Changing a nanobody against an AMP-binding enzyme from Streptomyces aidingensis

The target is an AMP-binding enzyme from Streptomyces aidingensis, or possibly one domain of it: MTGRAGLGLSVRPGTLGAVDSYEGAATLVADSIPTEVTAVLRVEPGGPFPCWLGHLLGPDADLYDAYGATELRLELPSGRAGRVVPRQHHEGAGRLDVQGSGPAPF

The starting nanobody, numbered sequentially along its chain: QVQLVESGGGLVQAGGSLRLSCAASGSISSILATGWYRQAPGKQRELVAAITSGGITNYADSVKGRFTLSRDNAKNTVYLQMNSLKPEDTAVYYCNVEASRDYWGQGTQVTVSS

Co-folded model of the target and the binder:
């Protein structure tokens, strides 16, 4: 996990193959417009490249707008951030599925 | 291996109630969310209700106020209490566990007659 040195960590000592995850507050920045969301994220083990993905919970109208945005970035309270690509907006359910691009910010 | 076993489906009159259950056999690491999806004939599968590992629930607008999701961690089971059922709730309901991969149950039919 790049970008998380010194803050401790998603790595579980003594467990090989453990999956890193994050559930907590985040700010979704869609073309510079911020929305407060709950992020529910994991690192996907076992692939040819490390990746991270999950979903965001928040106001349905804001997630609808974010789904159509040119650029999405997810900022965590730690000050770390990562780019995301929207995969599906569950309209009427306040959920946006996302795929991380680049290093996980958690 | 983990199996998800759904129960509680059936035929009910409009205005009635059903309670769906989903029990997991075995252990799933790093669960992000558990919940229910449904698929009506000729439609895409849609999210109905989910609860995150931390206990945050989320409902489709079409079911808010009528359906309640609850979790019994001691029994490794989630429940969907469905009240004030409408014919439009007719669908196959699928249990889902979102973790390192998605786990799905076989589905249970709910039919709401008018």
């Amino acid at each position: 996990m790049t970008g998380r040195a010194g803050l401790g960590l998603s790595v579980r000592p003594g467990t090989l193959g453990a999956v890193d995850s994050y559930e907590g507050a985040a700010t979704l920045v869609a073309d510079s417009i911020p929305t407060e969301v709950t992020a529910v994220l994991r690192v996907e083990p076992g692939g040819p490249f490390p990746c991270w993905l999950g979903h965001l919970l928040g106001p349905d109208a804001d997630l609808y707008d974010a789904y159509g945005a040119t650029e999405l970035r997810l900022e965590l309270p730690s000050g770390r951030a990562g780019r995301v690509v929207p995969r599906q907006h569950h309209e009427g359910a306040g959920r946006l599925d996302v795929q991380g691009s680049g290093p996980a910010p958690f | 291996q983990v199996q998800l076993v759904e129960s509680g489906g059936g035929l009910v009159q409009a205005g009635g109630s059903l309670r769906l259950s989903c029990a997991a056999s075995g252990s799933i690491s790093s669960i992000l969310a558990t919940g229910w999806y449904r698929q009506a004939p000729g439609k895409q599968r849609e999210l109905v209700a989910a609860i995150t590992s931390g206990g945050i629930t989320n409902y489709a607008d079409s079911v808010k106020g009528r359906f309640t999701l609850s979790r019994d961690n001691a029994k490794n089971t989630v429940y969907l209490q469905m009240n004030s059922l409408k014919p439009e709730d007719t669908a196959v309901y699928y249990c889902n566990v979102e973790a390192s991969r998605d786990y799905w149950g076989q589905g249970t039919q709910v039919t709401v007659s008018s």

All structures and effects described here are computed predictions, plausible but never checked by measurement.

The first variant made two changes to the binder, I56->Q in CDR2 and S100->F in CDR3. I56 had lightly touched the target's E23, T38 and L57, while S100 grazed its R42. The variant scored far below the starting design and had no reliable pose. Glutamine may have suited a partly nonpolar patch poorly, or phenylalanine may have been too bulky beside R42. Neither change was kept.

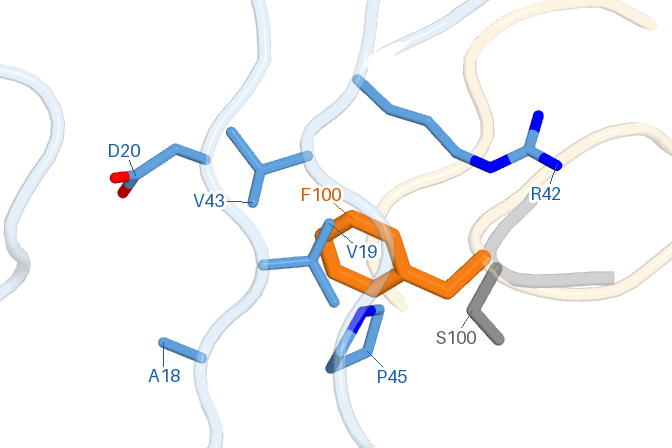
S100->F overlaid on the earlier pose near target D20, R42 and V43, with the old side chain gray, the new one orange and target residues blue. In every panel, a dashed line is a polar contact in that particular model; the text counts only contacts that most of the models share.

The next variant paired G55->Y with I56->T in CDR2, where G55 had only brushed the target's E23 and I56 lay lightly against E23, T38 and L57. It came out far behind in the prediction, with no dependable placement on the target. Glycine allows tight turns that tyrosine may strain, and threonine offers less nonpolar surface than isoleucine, so either could have contributed.

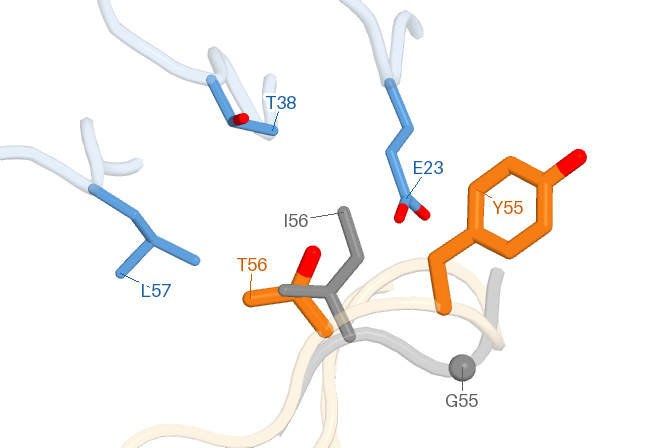
G55->Y and I56->T on the earlier pose, with target E23, T38 and L57.

N58->S and Y59->P changed the end of CDR2. N58 had rested against the target's L57 and hydrogen-bonded to the backbone of its A93, while Y59 skimmed G92 and A93. This variant was predicted to bind more weakly than the start. S58 made only faint contact with L57 and A93, and P59 touched as little as the tyrosine had. The pose shifted, bringing binder A24, I31 and N76 against target L7, G8 and G6, respectively. Those gains apparently did not offset the loss of the asparagine's contacts or any strain from proline.

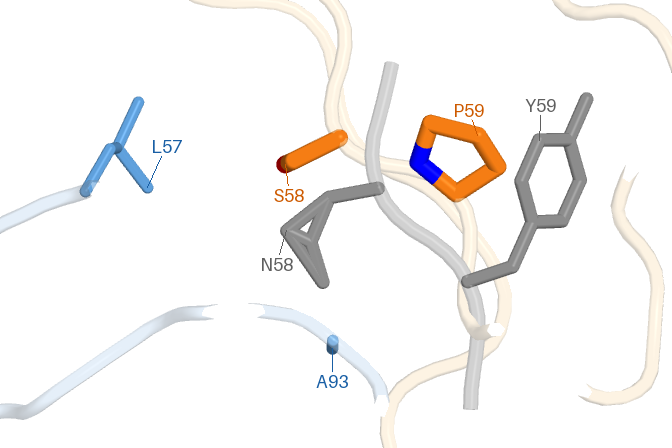
N58->S and Y59->P beside target L57 and A93.

L32->I in CDR1 was combined with G54->F in CDR2. L32 had sat against the target's V40 and R42, and the backbone of G54 had formed a hydrogen bond to E23. The pair was expected to hurt badly, and no trustworthy pose emerged. Isoleucine branches closer to the backbone than leucine and may have fitted differently, while a ring at 54 may have disturbed the turn facing E23.

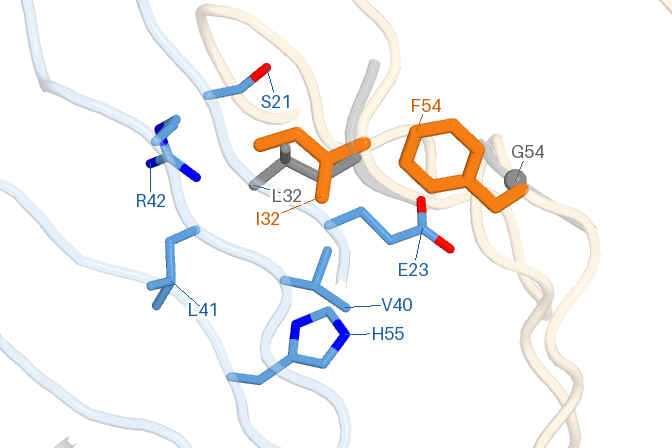
L32->I and G54->F on the earlier pose, near target E23, V40 and R42.

Another variant carried G54->Y and A99->S, replacing the glycine bonded to the target's E23 and a CDR3 alanine that just reached R42. It fell far below the start, and its position on the target was uncertain. Serine is a small step from alanine, which makes the second aromatic replacement of G54 the likelier cause, though it was not tested alone.

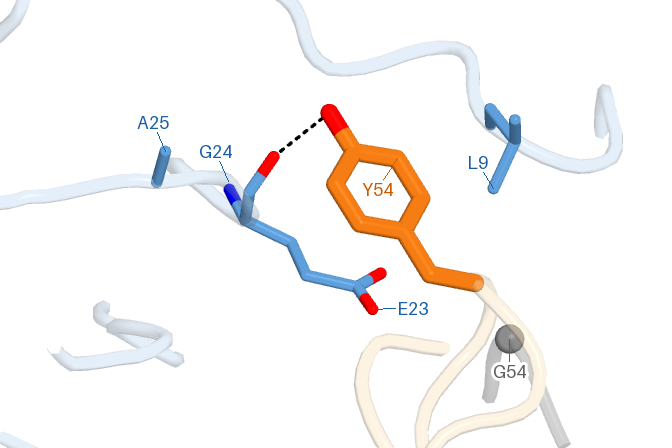
G54->Y with target L9, E23, G24 and A25.

L32->Y came with S53->R. The leucine had contacted the target's V40 and R42, and the CDR2 serine had been at the fringe of E23. This variant was predicted to bind more tightly and became the best design so far, with both changes carried forward. In a shifted pose, Y32 lay against S21 and R42, and binder E98 lost a hydrogen bond to target H55. An aromatic ring can cover the flat end of an arginine, which may explain the gain. R53 still scarcely touched E23, although its positive charge could have helped near that acidic residue.

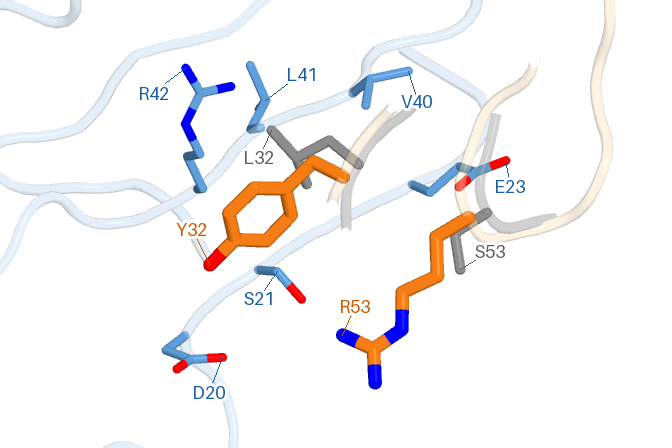
L32->Y and S53->R among target S21, E23, V40 and R42.

On this new background, Y32->G was tried with I56->K. Y32 had covered the target's S21 and R42, and I56 by now pressed against E23. The result scored far below the best design so far and lacked a credible pose. Glycine removed the ring entirely, and any attraction between lysine and E23 was apparently too little to compensate.

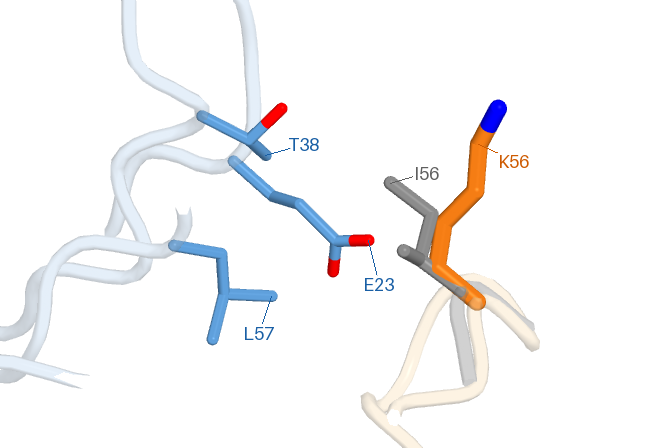
I56->K on the earlier pose, with target E23, T38 and L57.

Two CDR1 changes followed, S29->P and Y32->S. S29 had no consistent contact with the target, whereas Y32 rested on its S21 and R42. The variant came out far behind, and the prediction did not settle on a pose. Serine kept a hydroxyl but gave up the ring's reach and surface. Proline could also have reshaped the loop without touching the target.

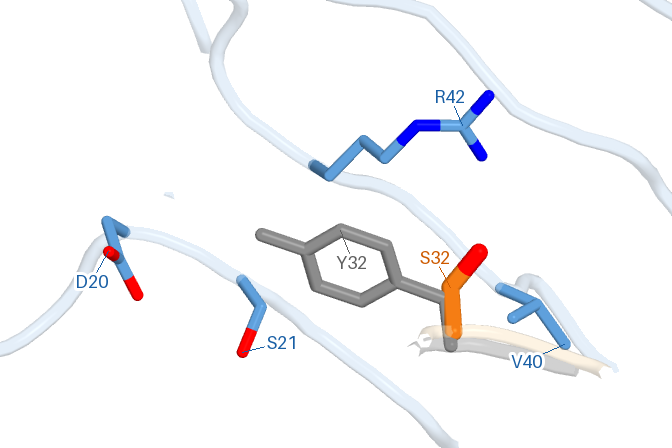
Y32->S on the earlier pose, near target S21, V40 and R42.

Y32->Q and R53->Y replaced the ring over the target's S21 and R42 and the arginine at the edge of E23. Predicted binding was much weaker, with no reliable pose. Glutamine has length but little nonpolar surface, and a tyrosine at 53 evidently did not make up for the one removed from 32. Losing the positive charge may have added to the cost.

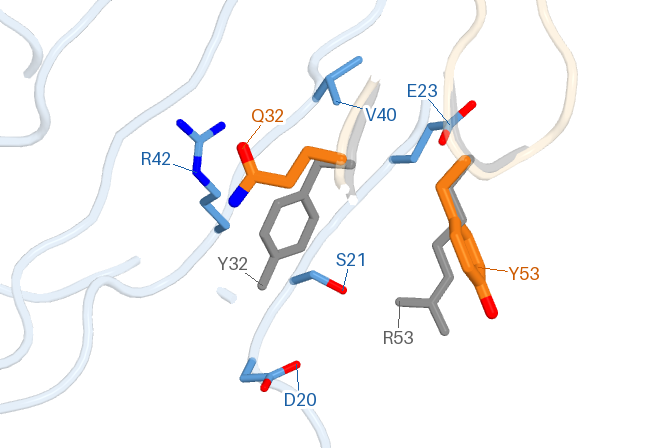
Y32->Q and R53->Y on the earlier pose, with target S21, E23 and R42.

G55->D was paired with E98->H in CDR3. G55 had grazed the target's E23, and E98 had formed a salt bridge with its R95. These changes were expected to hurt greatly, and the binder could not be placed with confidence. Both looked electrostatically unfavorable: aspartate put a negative charge near E23, and histidine removed the one that paired with R95.

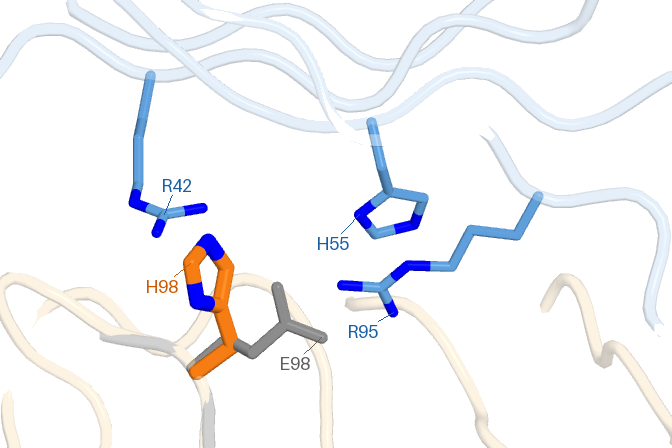
E98->H on the earlier pose, among target R42, H55 and R95.

The next changes were I56->W and N58->Q. I56 had leaned on the target's E23, while N58 contacted L57 and bonded to the A93 backbone. The variant scored far below the best design so far, without a dependable pose. Tryptophan may have been too large for its place, and glutamine's extra carbon may have carried the amide past its hydrogen-bond partner.

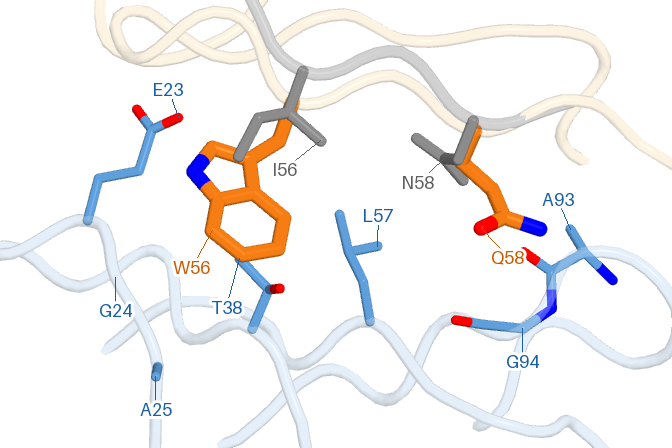
I56->W and N58->Q on the earlier pose, near target E23, T38, L57 and A93.

R53->S restored the starting serine, alongside G54->P. R53 had only skirted the target's E23, to which the G54 backbone was hydrogen-bonded. This pair came out far behind in the prediction, and no convincing pose was found. Since the starting design had docked with S53, proline was the stronger suspect. It has no backbone NH to offer a carboxylate, and it restricts the shape of a turn.

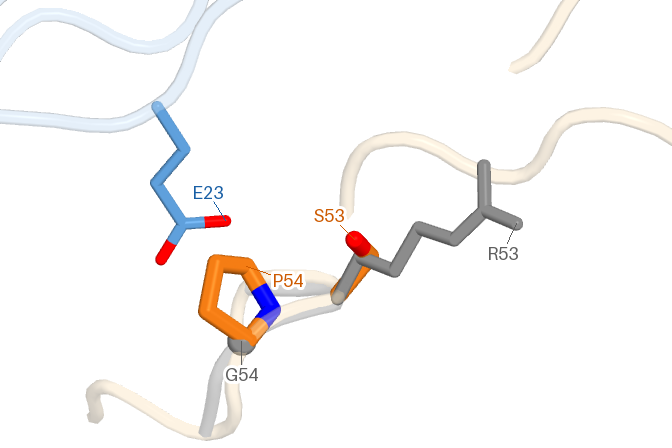
R53->S and G54->P on the earlier pose, beside target E23.

G54->R and A99->W altered two residues that had made hydrogen bonds through their backbones, G54 to the target's E23 and A99, in the current pose, to R42. The variant was predicted to bind far more weakly, and its placement was unreliable. Even a charge complementary to E23 did not rescue it. Backbone bonds require a close approach, which either large side chain may have prevented.

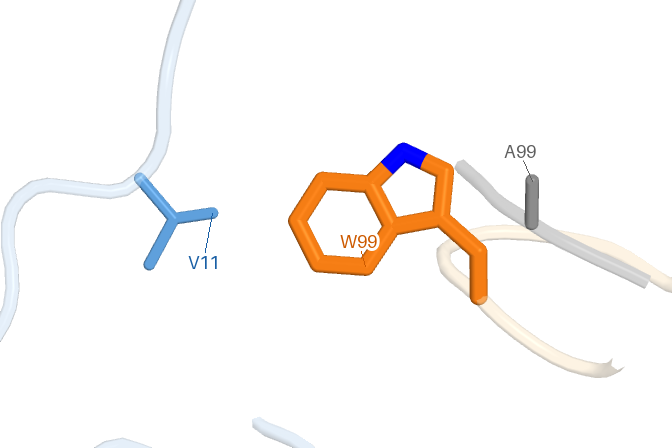
A99->W with target V11.

Y32->S returned, this time with N58->F. The tyrosine had lain on the target's S21 and R42, and the asparagine had engaged L57 and the A93 backbone. The score dropped far below that of the best design so far, leaving no trustworthy pose. Phenylalanine might suit a neighboring leucine, but its side chain cannot hydrogen-bond to A93, and serine again left little to cover R42.

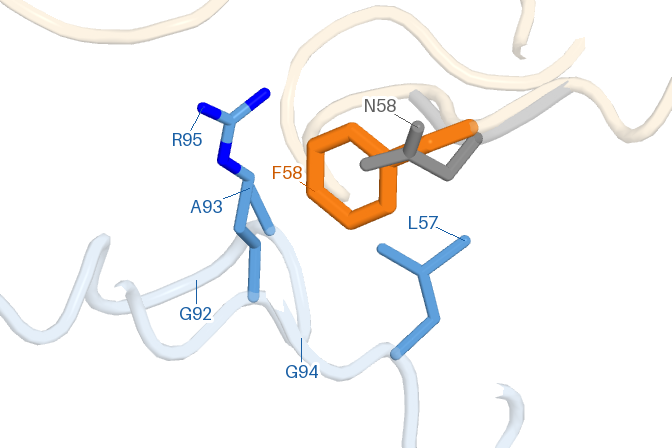
N58->F on the earlier pose, near target L57, A93 and R95.

T52->D and G55->S both lay in CDR2. T52 had pressed against the target's E23 and hydrogen-bonded to it, while G55 made only glancing contact. The changes were expected to hurt severely, and the pose was unresolved. Aspartate replaced a hydrogen-bond donor with a charge likely to repel E23. Even a small serine may also have strained the turn at 55.

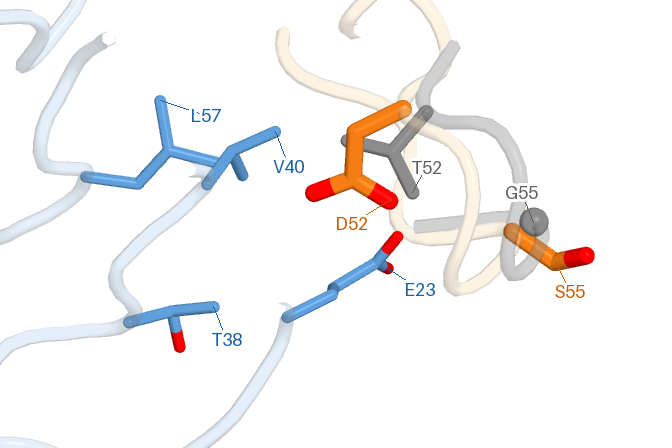
T52->D and G55->S on the earlier pose, with target E23, T38 and V40.

Y32->Q was then combined with E98->D, changing the ring on the target's S21 and R42 and the salt-bridge partner of R95. The variant finished far behind in the prediction, with no credible pose. Aspartate kept the charge but may have been too short to reach R95. Because the other variant with Q32 had also fared badly, the lost ring could have been enough on its own.

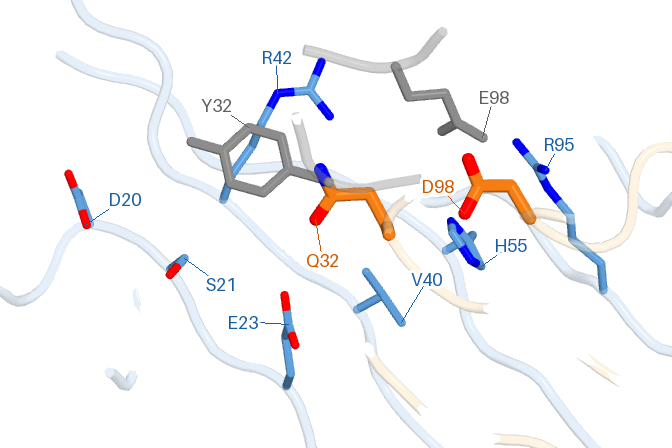
Y32->Q and E98->D among target S21, R42, H55 and R95.

T52->D and G54->E replaced two residues that had each hydrogen-bonded to the target's E23. Predicted binding was far weaker, and the binder had no well-defined position. Two new carboxylates beside a glutamate probably repelled it, and the turn once more lost its glycine.

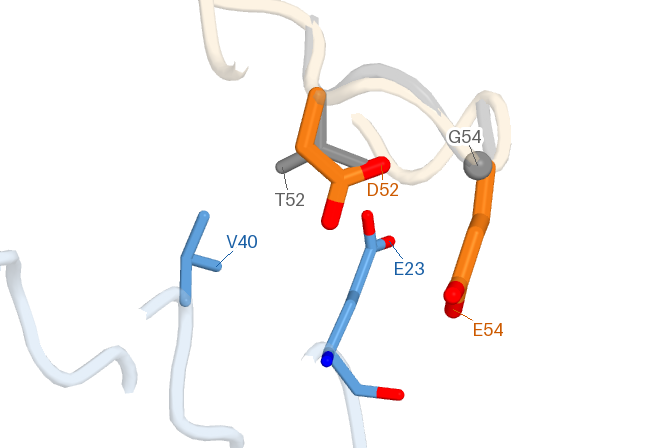
T52->D and G54->E on the earlier pose, beside target E23 and V40.

Y32->W was paired with T52->S. Y32 had rested on the target's S21 and R42, and T52 had both touched and hydrogen-bonded to E23. This variant scored above the best design so far, and both changes were kept. W32 covered the same two residues, while S52 retained the bond to E23 and lay against V40. Binder I56 gained contacts with target T38 and V40, although binder D61 came near the like-charged target D60. The broader ring may have covered R42 better, or dropping threonine's methyl may have let CDR2 settle closer; the two effects were not separated.

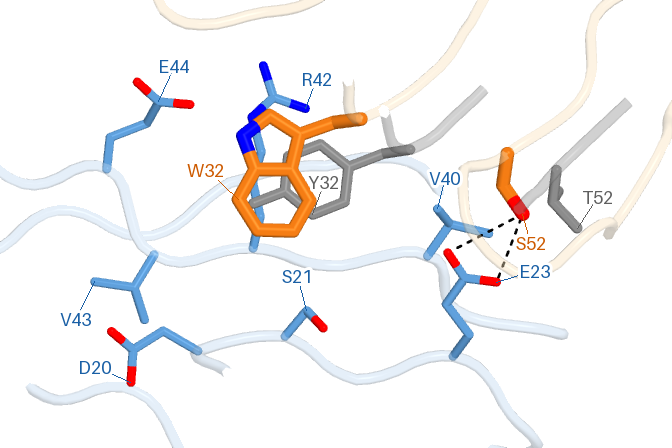
Y32->W and T52->S among target S21, E23, V40 and R42.

That variant was the best overall. It carried L32->W, T52->S and S53->R, and was predicted to bind far more tightly than the start, with a confidently modelled interface.

Its sequence: QVQLVESGGGLVQAGGSLRLSCAASGSISSIWATGWYRQAPGKQRELVAAISRGGITNYADSVKGRFTLSRDNAKNTVYLQMNSLKPEDTAVYYCNVEASRDYWGQGTQVTVSS

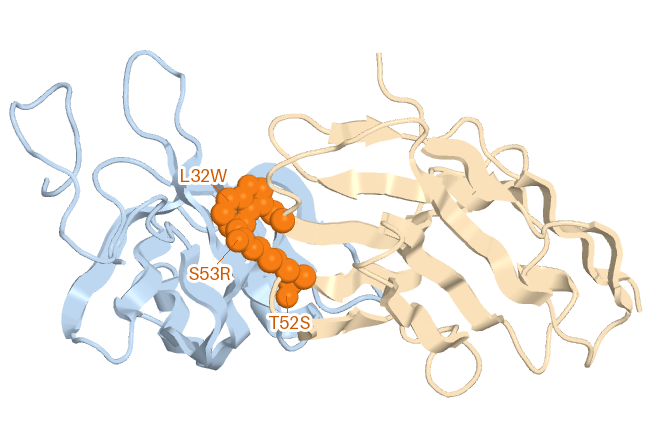
The whole final complex, with the target pale blue, the binder pale orange and side chains that differ from the start as orange spheres.

The predictions favored a large aromatic side chain at binder position 32, over the target's S21 and R42. Around the target's E23, they favored a small hydroxyl donor at 52, glycine at 54 for its backbone hydrogen bond, and glycine at 55. Arginine at 53 accompanied an improvement, but made little contact and was never tested alone. Isoleucine at 56 suited target E23, T38 and V40, and asparagine at 58 suited L57 and the A93 backbone. Glutamate at 98 formed salt bridges with target R42 and R95 in the final model. Two unvaried framework residues completed the interface: L47 against target H90 and R95, and D61 bonded backbone to backbone with target G92.

The predictions argued against small or polar nonaromatic residues at 32, negative charge near the target's E23, replacing either glycine of the CDR2 turn, bulk at 99 or 100, and the substitutions tried at 56, 58 and 98. Since every variant carried two changes, these preferences were best supported where the pattern recurred, as at 32, 54 and 56.